Substitutions in a nanobody against the CRISPR-associated protein Cse2/CasB

The target was the type I-E CRISPR-associated protein Cse2/CasB from Hyphomicrobiales, possibly a single domain of it.

Target sequence: MPSDEKEITPTLGEAIGRLASAMLRLAPGELARLRRMQADGPGELIFWKLAISCGLRTDDKGMELVRIMAILAPKGEPGSRTQFHNFEQSFGTKLAETQYSEKRLSRFLELQFEERAEALERMARWLRARGGTPVNCRDIACLLFSGDVKYARTLAESYYREFDKDPKKDAAA

Starting nanobody, numbered sequentially along the chain: QVQLVESGGGLVQPGRSLRLSCAASGYTGTIYRMAWYRQAPGKQRELVASIIINGITNYADSVKGRFTISRDNGKNTVYLQMNSLKPEDTAVYYCNVDMLDYWGQGTQVTVSS

Folding the sequences together gives this model.
């Protein structure tokens, strides 16, 4: 009984949407295991189930993404969770809305590609702590998976378009 | 700037073979997955085959046993050997890397008597 869904590698956006939906339904212990998962180890069983069913890469970058998304996901029972992913809520916009500083953003933009995973995790913890969800998790994945400068430029542009709306930015400078 | 260049398409009779290739340039980092998709007129783009860096492959049921995907990691190039071609294999074939939104121009494969 072939299933085109199993054999189709979805777009990154499709994989992110499926993953975010599946994570809302995880038991609290499963979600906690994903938040603690080490990307350089064998991975949690629930990671393997999610990554394969959603069409996500299963290497260290896939594990890093799933851990970051688990950090963003609400804690608690599945029935009480609101969605933490939204394609219309860019990562840069949410950082600006939660007042992630220009200095911290500048440091991120100067990082080598290989240094991004740890920094993105810290940025996800920032957003979670400050009510910065829902957020576009595809933006995060693109920054994690590719060193193409276009993703860094998109992050900066969306940040400053929102930052420039803040009437108090001149007072804080 | 990432570029994907597909080649090797053409017009062939049913039962014949073609070999497609796609070179990826400008990619920063290791390419984990390379894949071939195809799109026939009026249809959605569909996965044909994929191969990850350690050589594990996946094929659509419609091409299993007839198509073989391979890659040359030193050249960031993916290949698709297409044997026993059928009219339903007619499509534009595109390569893709790491599920990211990088697409080339595609290469047309037409199987017709």
């Amino acid at each position: 009984m072939p299933s085109d869904e199993k054999e189709i590698t979805p777009t990154l956006g499709e994989a992110i949407g499926r993953l975010a939906s599946a994570m809302l339904r995880l038991a609290p212990g499963e979600l906690a295991r994903l938040r603690r998962m080490q990307a350089d180890g064998p991975g949690e069983l629930i990671f393997w189930k999610l990554a394969i069913s959603c069409g996500l890469r299963t290497d260290d970058k896939g594990m890093e993404l799933v851990r970051i998304m688990a950090i963003l996901a609400p804690k608690g029972e599945p029935g009480s969770r609101t969605q933490f992913h939204n394609f219309e809520q860019s990562f840069g916009t949410k950082l600006a809305e939660t007042q992630y500083s220009e200095k911290r953003l500048s440091r991120f933009l100067e990082l080598q590609f290989e240094e991004r995973a740890e920094a993105l995790e810290r940025m996800a913890r920032w957003l979670r702590a400050r009510g910065g969800t829902p957020v576009n998790c595809r933006d995060i994945a693109c920054l994690l998976f590719s060193g193409d400068v276009k993703y860094a430029r998109t992050l900066a542009e969306s940040y400053y378009r929102e930052f420039d709306k803040d009437p108090k930015k001149d007072a804080a400078a | 700037q990432v570029q994907l260049v597909e080649s090797g398409g053409g017009l062939v009779q049913p039962g014949r073979s073609l070999r497609l290739s796609c070179a990826a340039s400008g990619y920063t980092g290791t390419i984990y997955r390379m894949a071939w998709y195809r799109q026939a007129p009026g249809k959605q783009r569909e996965l044909v085959a994929s191969i990850i860096i350690n050589g594990i492959t996946n094929y659509a049921d419609s091409v299993k046993g007839r198509f073989t995907i391979s890659r040359d990691n030193g050249k960031n190039t993916v290949y698709l050997q297409m044997n026993s071609l059928k009219p339903e294999d007619t499509a534009v074939y595109y390569c893709n890397v790491d599920m990211l939104d990088y697409w080339g121009q595609g290469t047309q494969v037409t199987v017709s008597s």

All structures and effects on binding reported here came from computation, and none from experiment.

Design 1 combined N58D in CDR2 with M99Y in CDR3, and was predicted to bind far worse than the starting nanobody, which remained the reference. Binder Asn58 had only grazed target Glu7, while Met99 had packed on target Pro10. The variant had no reliable pose. A new negative charge near Glu7 or a rigid ring at position 99 could each have been responsible.

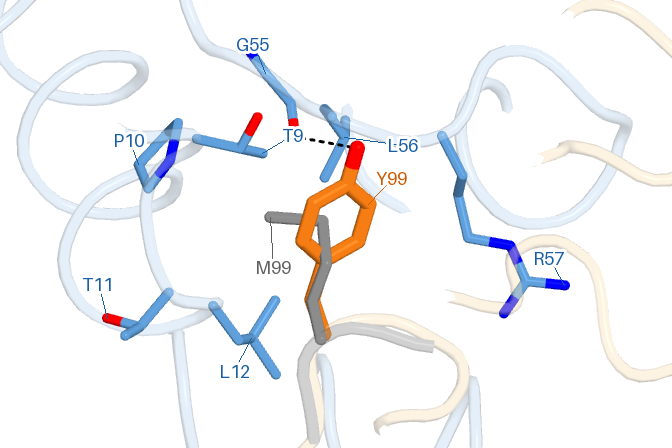
M99Y beside target Pro10, Thr11 and Leu12, with the old side chain in gray, the new one in orange and target residues in blue. These views use one predicted model apiece and draw its polar contacts as dashes; the text goes by what most predictions agree on, which may be fewer bonds.

Design 2 swapped in L100I and came out a weaker binder in the prediction. Leu100, in CDR3, had rested on the target's helical residues Cys142 and Phe145, whereas the isoleucine variant could not be placed with confidence. Isoleucine is similarly hydrophobic but branches closer to the backbone, so shape probably mattered here.

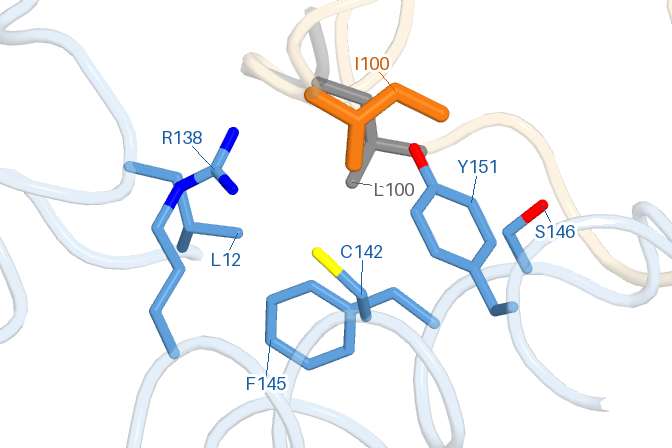
L100I with target Cys142, Phe145 and Tyr151.

Design 3 carried Y102F in CDR3, and its predicted affinity improved. Tyr102 had hydrogen-bonded to target Ser146 and Asp148 and packed on Asp148 and Lys150. Phenylalanine gave up those hydrogen bonds, kept the packing and extended it to target Tyr151, while the backbone of binder Val2 gained a hydrogen bond to Asp148. Losing the hydroxyl may have let the ring settle more closely. This design became the reference.

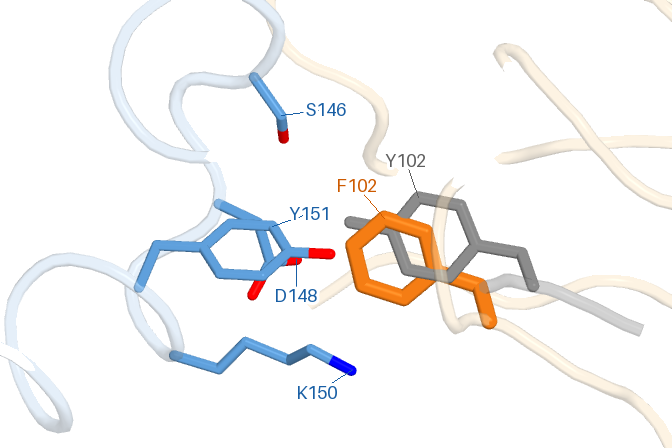
Y102F among target Ser146, Asp148, Lys150 and Tyr151.

Design 4 was evaluated with T28F in CDR1 and F102W, which together hurt computed binding severely. Thr28 had lain against target Phe113 and Gly147, and Phe102 against Asp148, Lys150 and Tyr151. No dependable pose emerged. Both substitutions added bulk at existing contacts, so crowding was plausible, but it could not be assigned to either site.

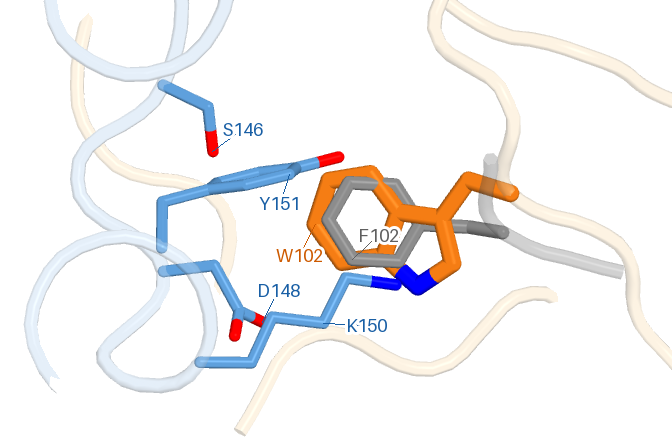
F102W with target Asp148, Lys150 and Tyr151.

In silico, design 5, with Y32N in CDR1, was expected to lower affinity sharply. Tyr32 had packed on target loop residues Arg57 and Asp59 and hydrogen-bonded to Thr58, including its backbone. With asparagine, the binding mode became uncertain. An amide can form hydrogen bonds, but it probably lacked the reach and broad face of the ring.

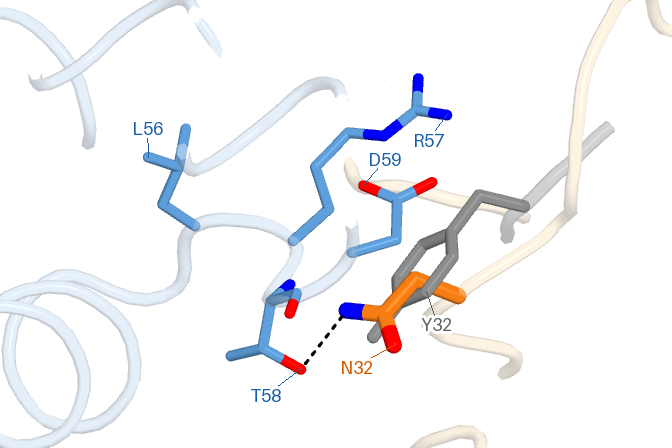
Y32N at target Arg57, Thr58 and Asp59.

In design 6, with S50T in CDR2 and M99G, modelled recognition of the target was better. Ser50 had made no consistent contact, whereas threonine, with its extra methyl, packed on target Thr9. Met99 had packed on target Thr11 and Leu12 in the reference, and glycine only brushed Leu12. Binder Leu100 also gained packing on target Tyr151. Removing the methionine may have let CDR3 sit closer, although its effect was not separated from that of the threonine. Both substitutions were carried forward.

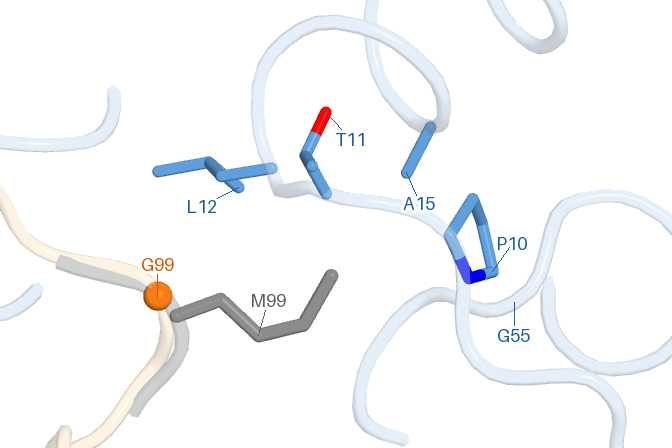
M99G near target Pro10, Thr11 and Leu12.

For design 7, the L100F variant, the interface was predicted to be much weaker. Phenylalanine kept leucine's contacts with target Cys142, Phe145 and Tyr151 and added Leu12 and Ser146. However, the backbone of neighboring binder Asp101 lost its hydrogen bonds to target Lys150 and Tyr151. The larger ring seemed to win its extra packing by displacing the loop.

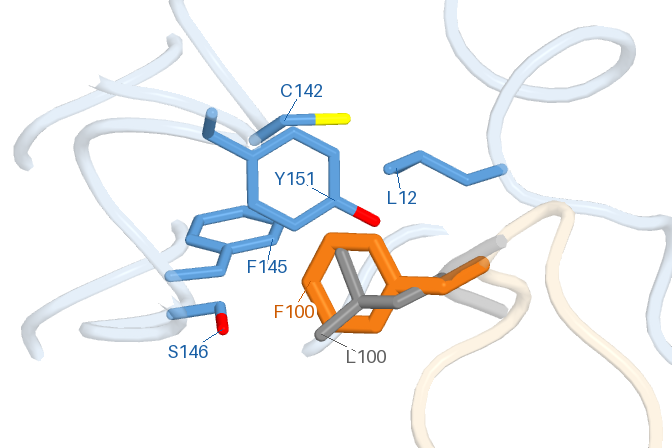
L100F among target Leu12, Cys142, Phe145, Ser146 and Tyr151.

With Y32N and T50K swapped in, design 8 ended up a far weaker binder in the model. Tyr32 had engaged target Arg57, Thr58 and Asp59, and Thr50 had packed on target Thr9. The variant found no convincing pose. Y32N alone had done similar damage in design 5, so little could be learned about the lysine.

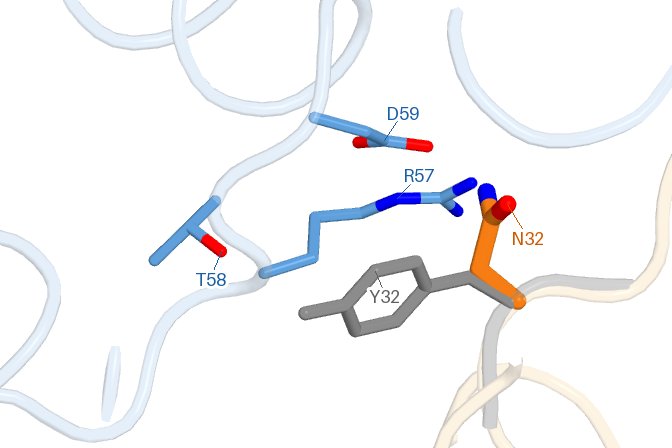
Y32N, overlaid on the reference pose, with target Arg57, Thr58 and Asp59.

Design 9 carried Y32L, after which predicted affinity was greatly reduced. No trustworthy pose replaced the one in which tyrosine had lain along the target's Arg57 to Asp59 loop. Since neither polar asparagine nor hydrophobic leucine had stood in for tyrosine, the site appeared to need a large, flat aromatic side chain.

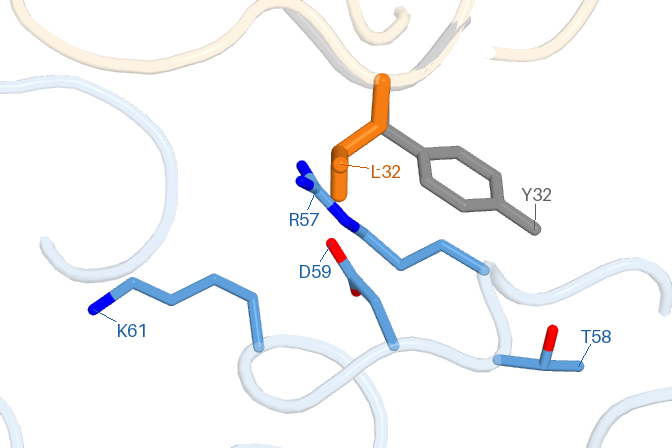
Y32L, overlaid on the reference pose, with target Arg57, Thr58, Asp59 and Lys61.

Design 10 was assessed with Y27G in CDR1 and N58R, a pair that badly hurt modelled binding. Tyr27 had hydrogen-bonded to the backbone of target Phe145. Asn58, in this reference, had packed on target Glu7 and bonded to its backbone. The variant's pose was unresolved. Glycine removed a side chain and probably loosened CDR1, and any attraction between arginine and Glu7 was not enough to rescue the pair.

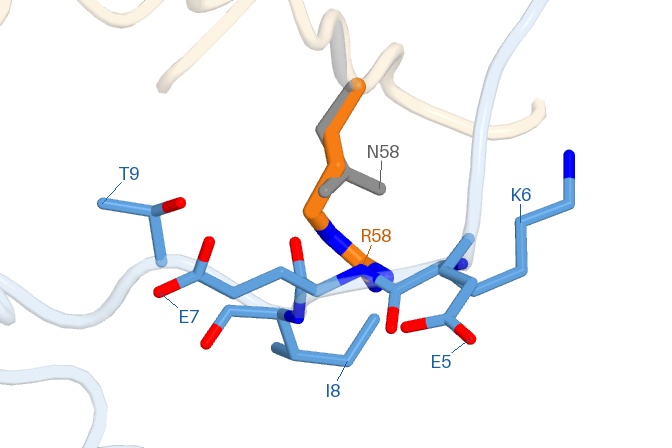
N58R, overlaid on the reference pose, near target Lys6, Glu7 and Ile8.

Design 11 brought together T28L and Y32W, which were computed to raise affinity. Leucine kept threonine's packing on target Phe113 and Gly147. Tryptophan lost tyrosine's hydrogen bonds to target Thr58 but packed across Arg57, Thr58 and Asp59, and binder Asp101 gained a salt bridge to target Arg138. This suggested that aromatic surface mattered more at position 32 than the hydroxyl did, though the leucine may have contributed to the gain. The design became the reference.

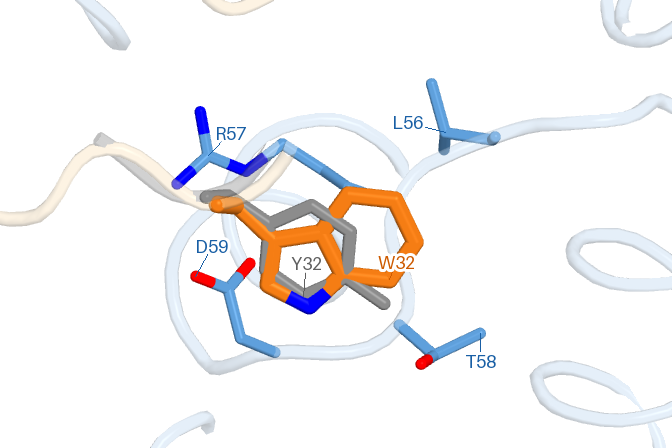
Y32W along target Leu56, Arg57, Thr58 and Asp59.

In design 12, with L28I and the CDR2 substitution I52T, predicted recognition was better. Isoleucine still packed on target Phe113 and Gly147, and its backbone now hydrogen-bonded to that of Gly147. Binder Tyr27 also gained packing on target Ser146. Position 52 had no lasting contact before or after. The new contacts pointed toward a better-seated CDR1, but neither substitution was tested alone. Both were kept in the reference.

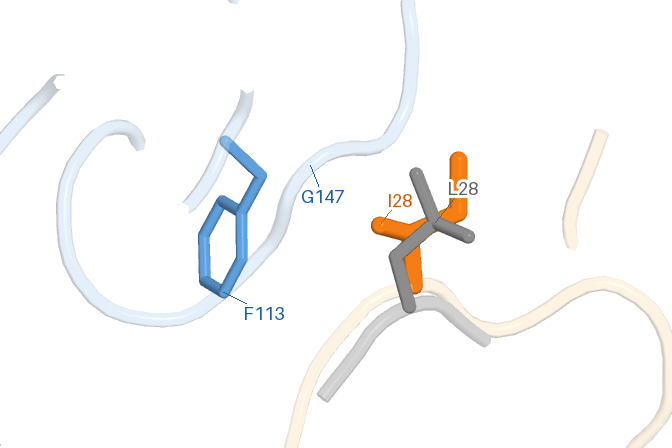
L28I against target Phe113 and Gly147.

For design 13, carrying T57I in CDR2 and L100F, the interface was computed to bind far worse. Binder position 57 made no stable contact with either side chain. Phe100 again added target Leu12 and Ser146 to leucine's contacts, but binder Trp32 lost its packing on Thr58, Thr50 lost its packing on Thr9, and the Gly99 backbone lost its hydrogen bond to Arg138. As in design 7, the ring probably pushed other parts of the binder out of place.

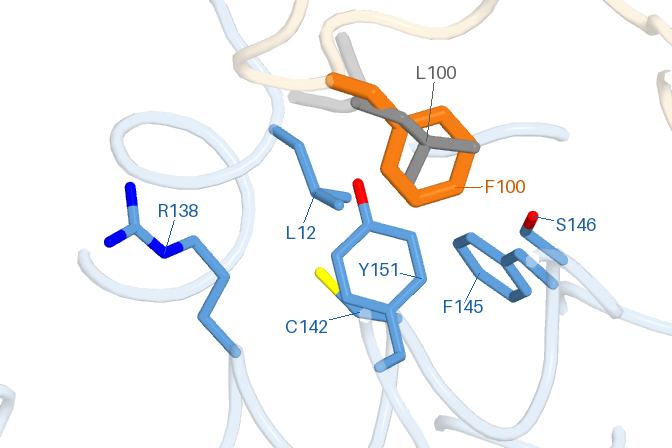
L100F with target Leu12, Arg138, Cys142, Phe145 and Tyr151.

Swapping D98S and G99P into CDR3 made design 14 a much weaker predicted binder. Asp98 had formed a salt bridge with target Arg57, and the Gly99 backbone had hydrogen-bonded to target Arg138. The variant could not be positioned reliably. Serine removed the charge and proline restricted the backbone, and either could have unseated the loop.

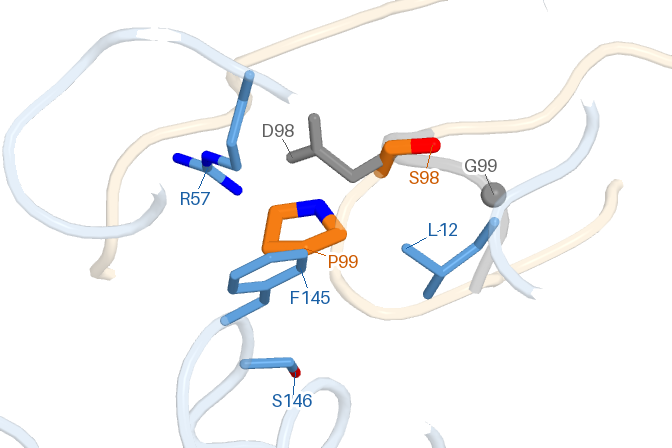
G99P and D98S, overlaid on the reference pose, with target Leu12, Arg57 and Phe145.

Design 15 paired R33L in CDR1 with D98Y, and modelled affinity fell steeply. Arg33 had packed on target Thr9 and hydrogen-bonded to the backbone of Gly55, while Asp98 had paired with target Arg57. No credible pose was obtained. Leucine could not supply that hydrogen bond, nor tyrosine the salt bridge, but their separate costs remained unknown.

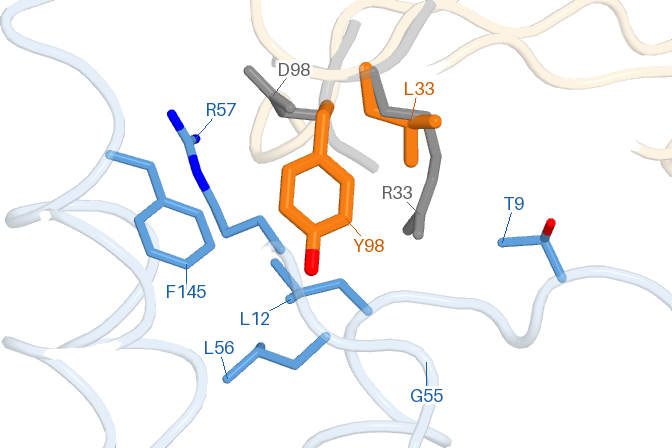
D98Y and R33L, overlaid on the reference pose, with target Thr9, Gly55 and Arg57.

Binding was modelled for design 16 with G99H and F102V, which hurt it greatly. Gly99 had bonded through its backbone to target Arg138, and Phe102 had packed on target Asp148, Lys150 and Tyr151. The variant had no well-defined pose. Histidine may have crowded position 99, or valine may have been too short to cover the surface that phenylalanine had.

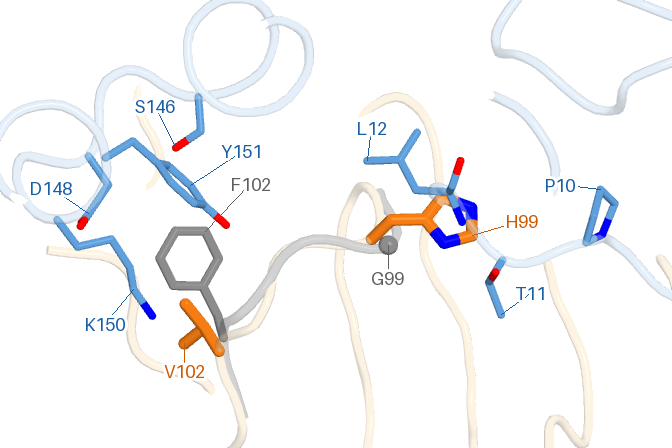
G99H and F102V, overlaid on the reference pose, with target Leu12, Asp148, Lys150 and Tyr151.

In silico, G29Q in CDR1 and T57V were expected to lower the affinity of design 17. Gly29 had hardly reached target Phe113, whereas glutamine packed on it and hydrogen-bonded to the backbone of Gly147. Binder Leu100 gained packing on target Ser146, and binder position 57 still had no persistent contact. However, Ile28 lost its packing on Phe113 and its backbone bond to Gly147, and Tyr27 no longer packed on Ser146. Glutamine seemed to take over its neighbor's partners at a net cost, although an effect of the valine was not excluded.

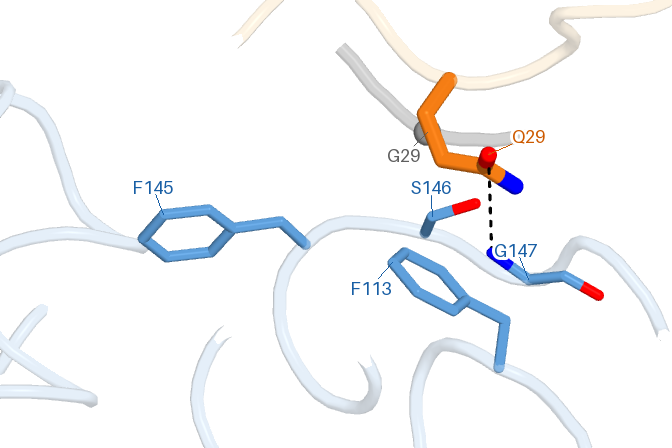
G29Q with target Phe113, Phe145, Ser146 and Gly147.

Design 12 was the best overall. It carried T28I, Y32W, S50T, I52T, M99G and Y102F relative to the start, had a confidently modelled interface, and was predicted to bind far better than the starting nanobody.

Final sequence: QVQLVESGGGLVQPGRSLRLSCAASGYIGTIWRMAWYRQAPGKQRELVATITINGITNYADSVKGRFTISRDNGKNTVYLQMNSLKPEDTAVYYCNVDGLDFWGQGTQVTVSS

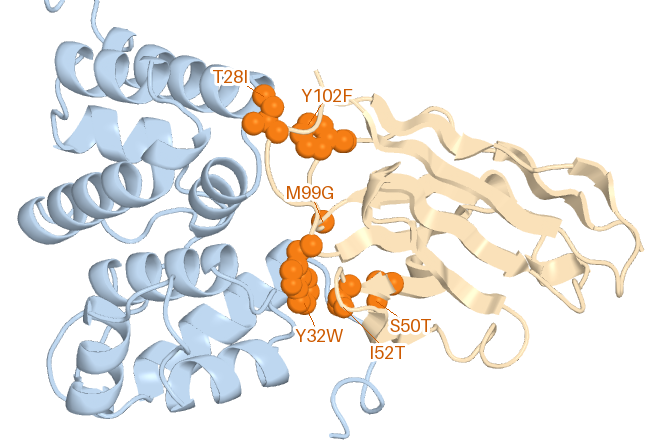
The final complex, with the target in pale blue, the binder in pale orange and the side chains that differ from the start as orange spheres.

Against this target, the predictions favored an interface carried mainly by CDR1 and CDR3. They preferred a large aromatic at binder position 32, tyrosine or tryptophan, across the target's Arg57 to Asp59 loop. They favored leucine at 100 against Cys142, Phe145 and Tyr151, and phenylalanine at 102 against Asp148, Lys150 and Tyr151. With less certainty, because these arrived in pairs, they favored isoleucine at 28 by Phe113 and Gly147, threonine at 50 by Thr9, and glycine at 99.

The best model also retained binder Asp98 and Asp101 in salt bridges with target Arg57 and Arg138, and binder Tyr27 and Arg33 bonded to the target backbone. Framework residues Val2 and Leu47 added contacts with target Asp148 and with Ile8 and Thr9, respectively.

The predictions argued against smaller, nonaromatic side chains at 32 and against isoleucine or phenylalanine at 100. More tentatively, they disfavored rings at 99, replacing Asp98, and enlarging Gly29. Added contacts were not favored when they came at the cost of the binder's existing backbone hydrogen bonds.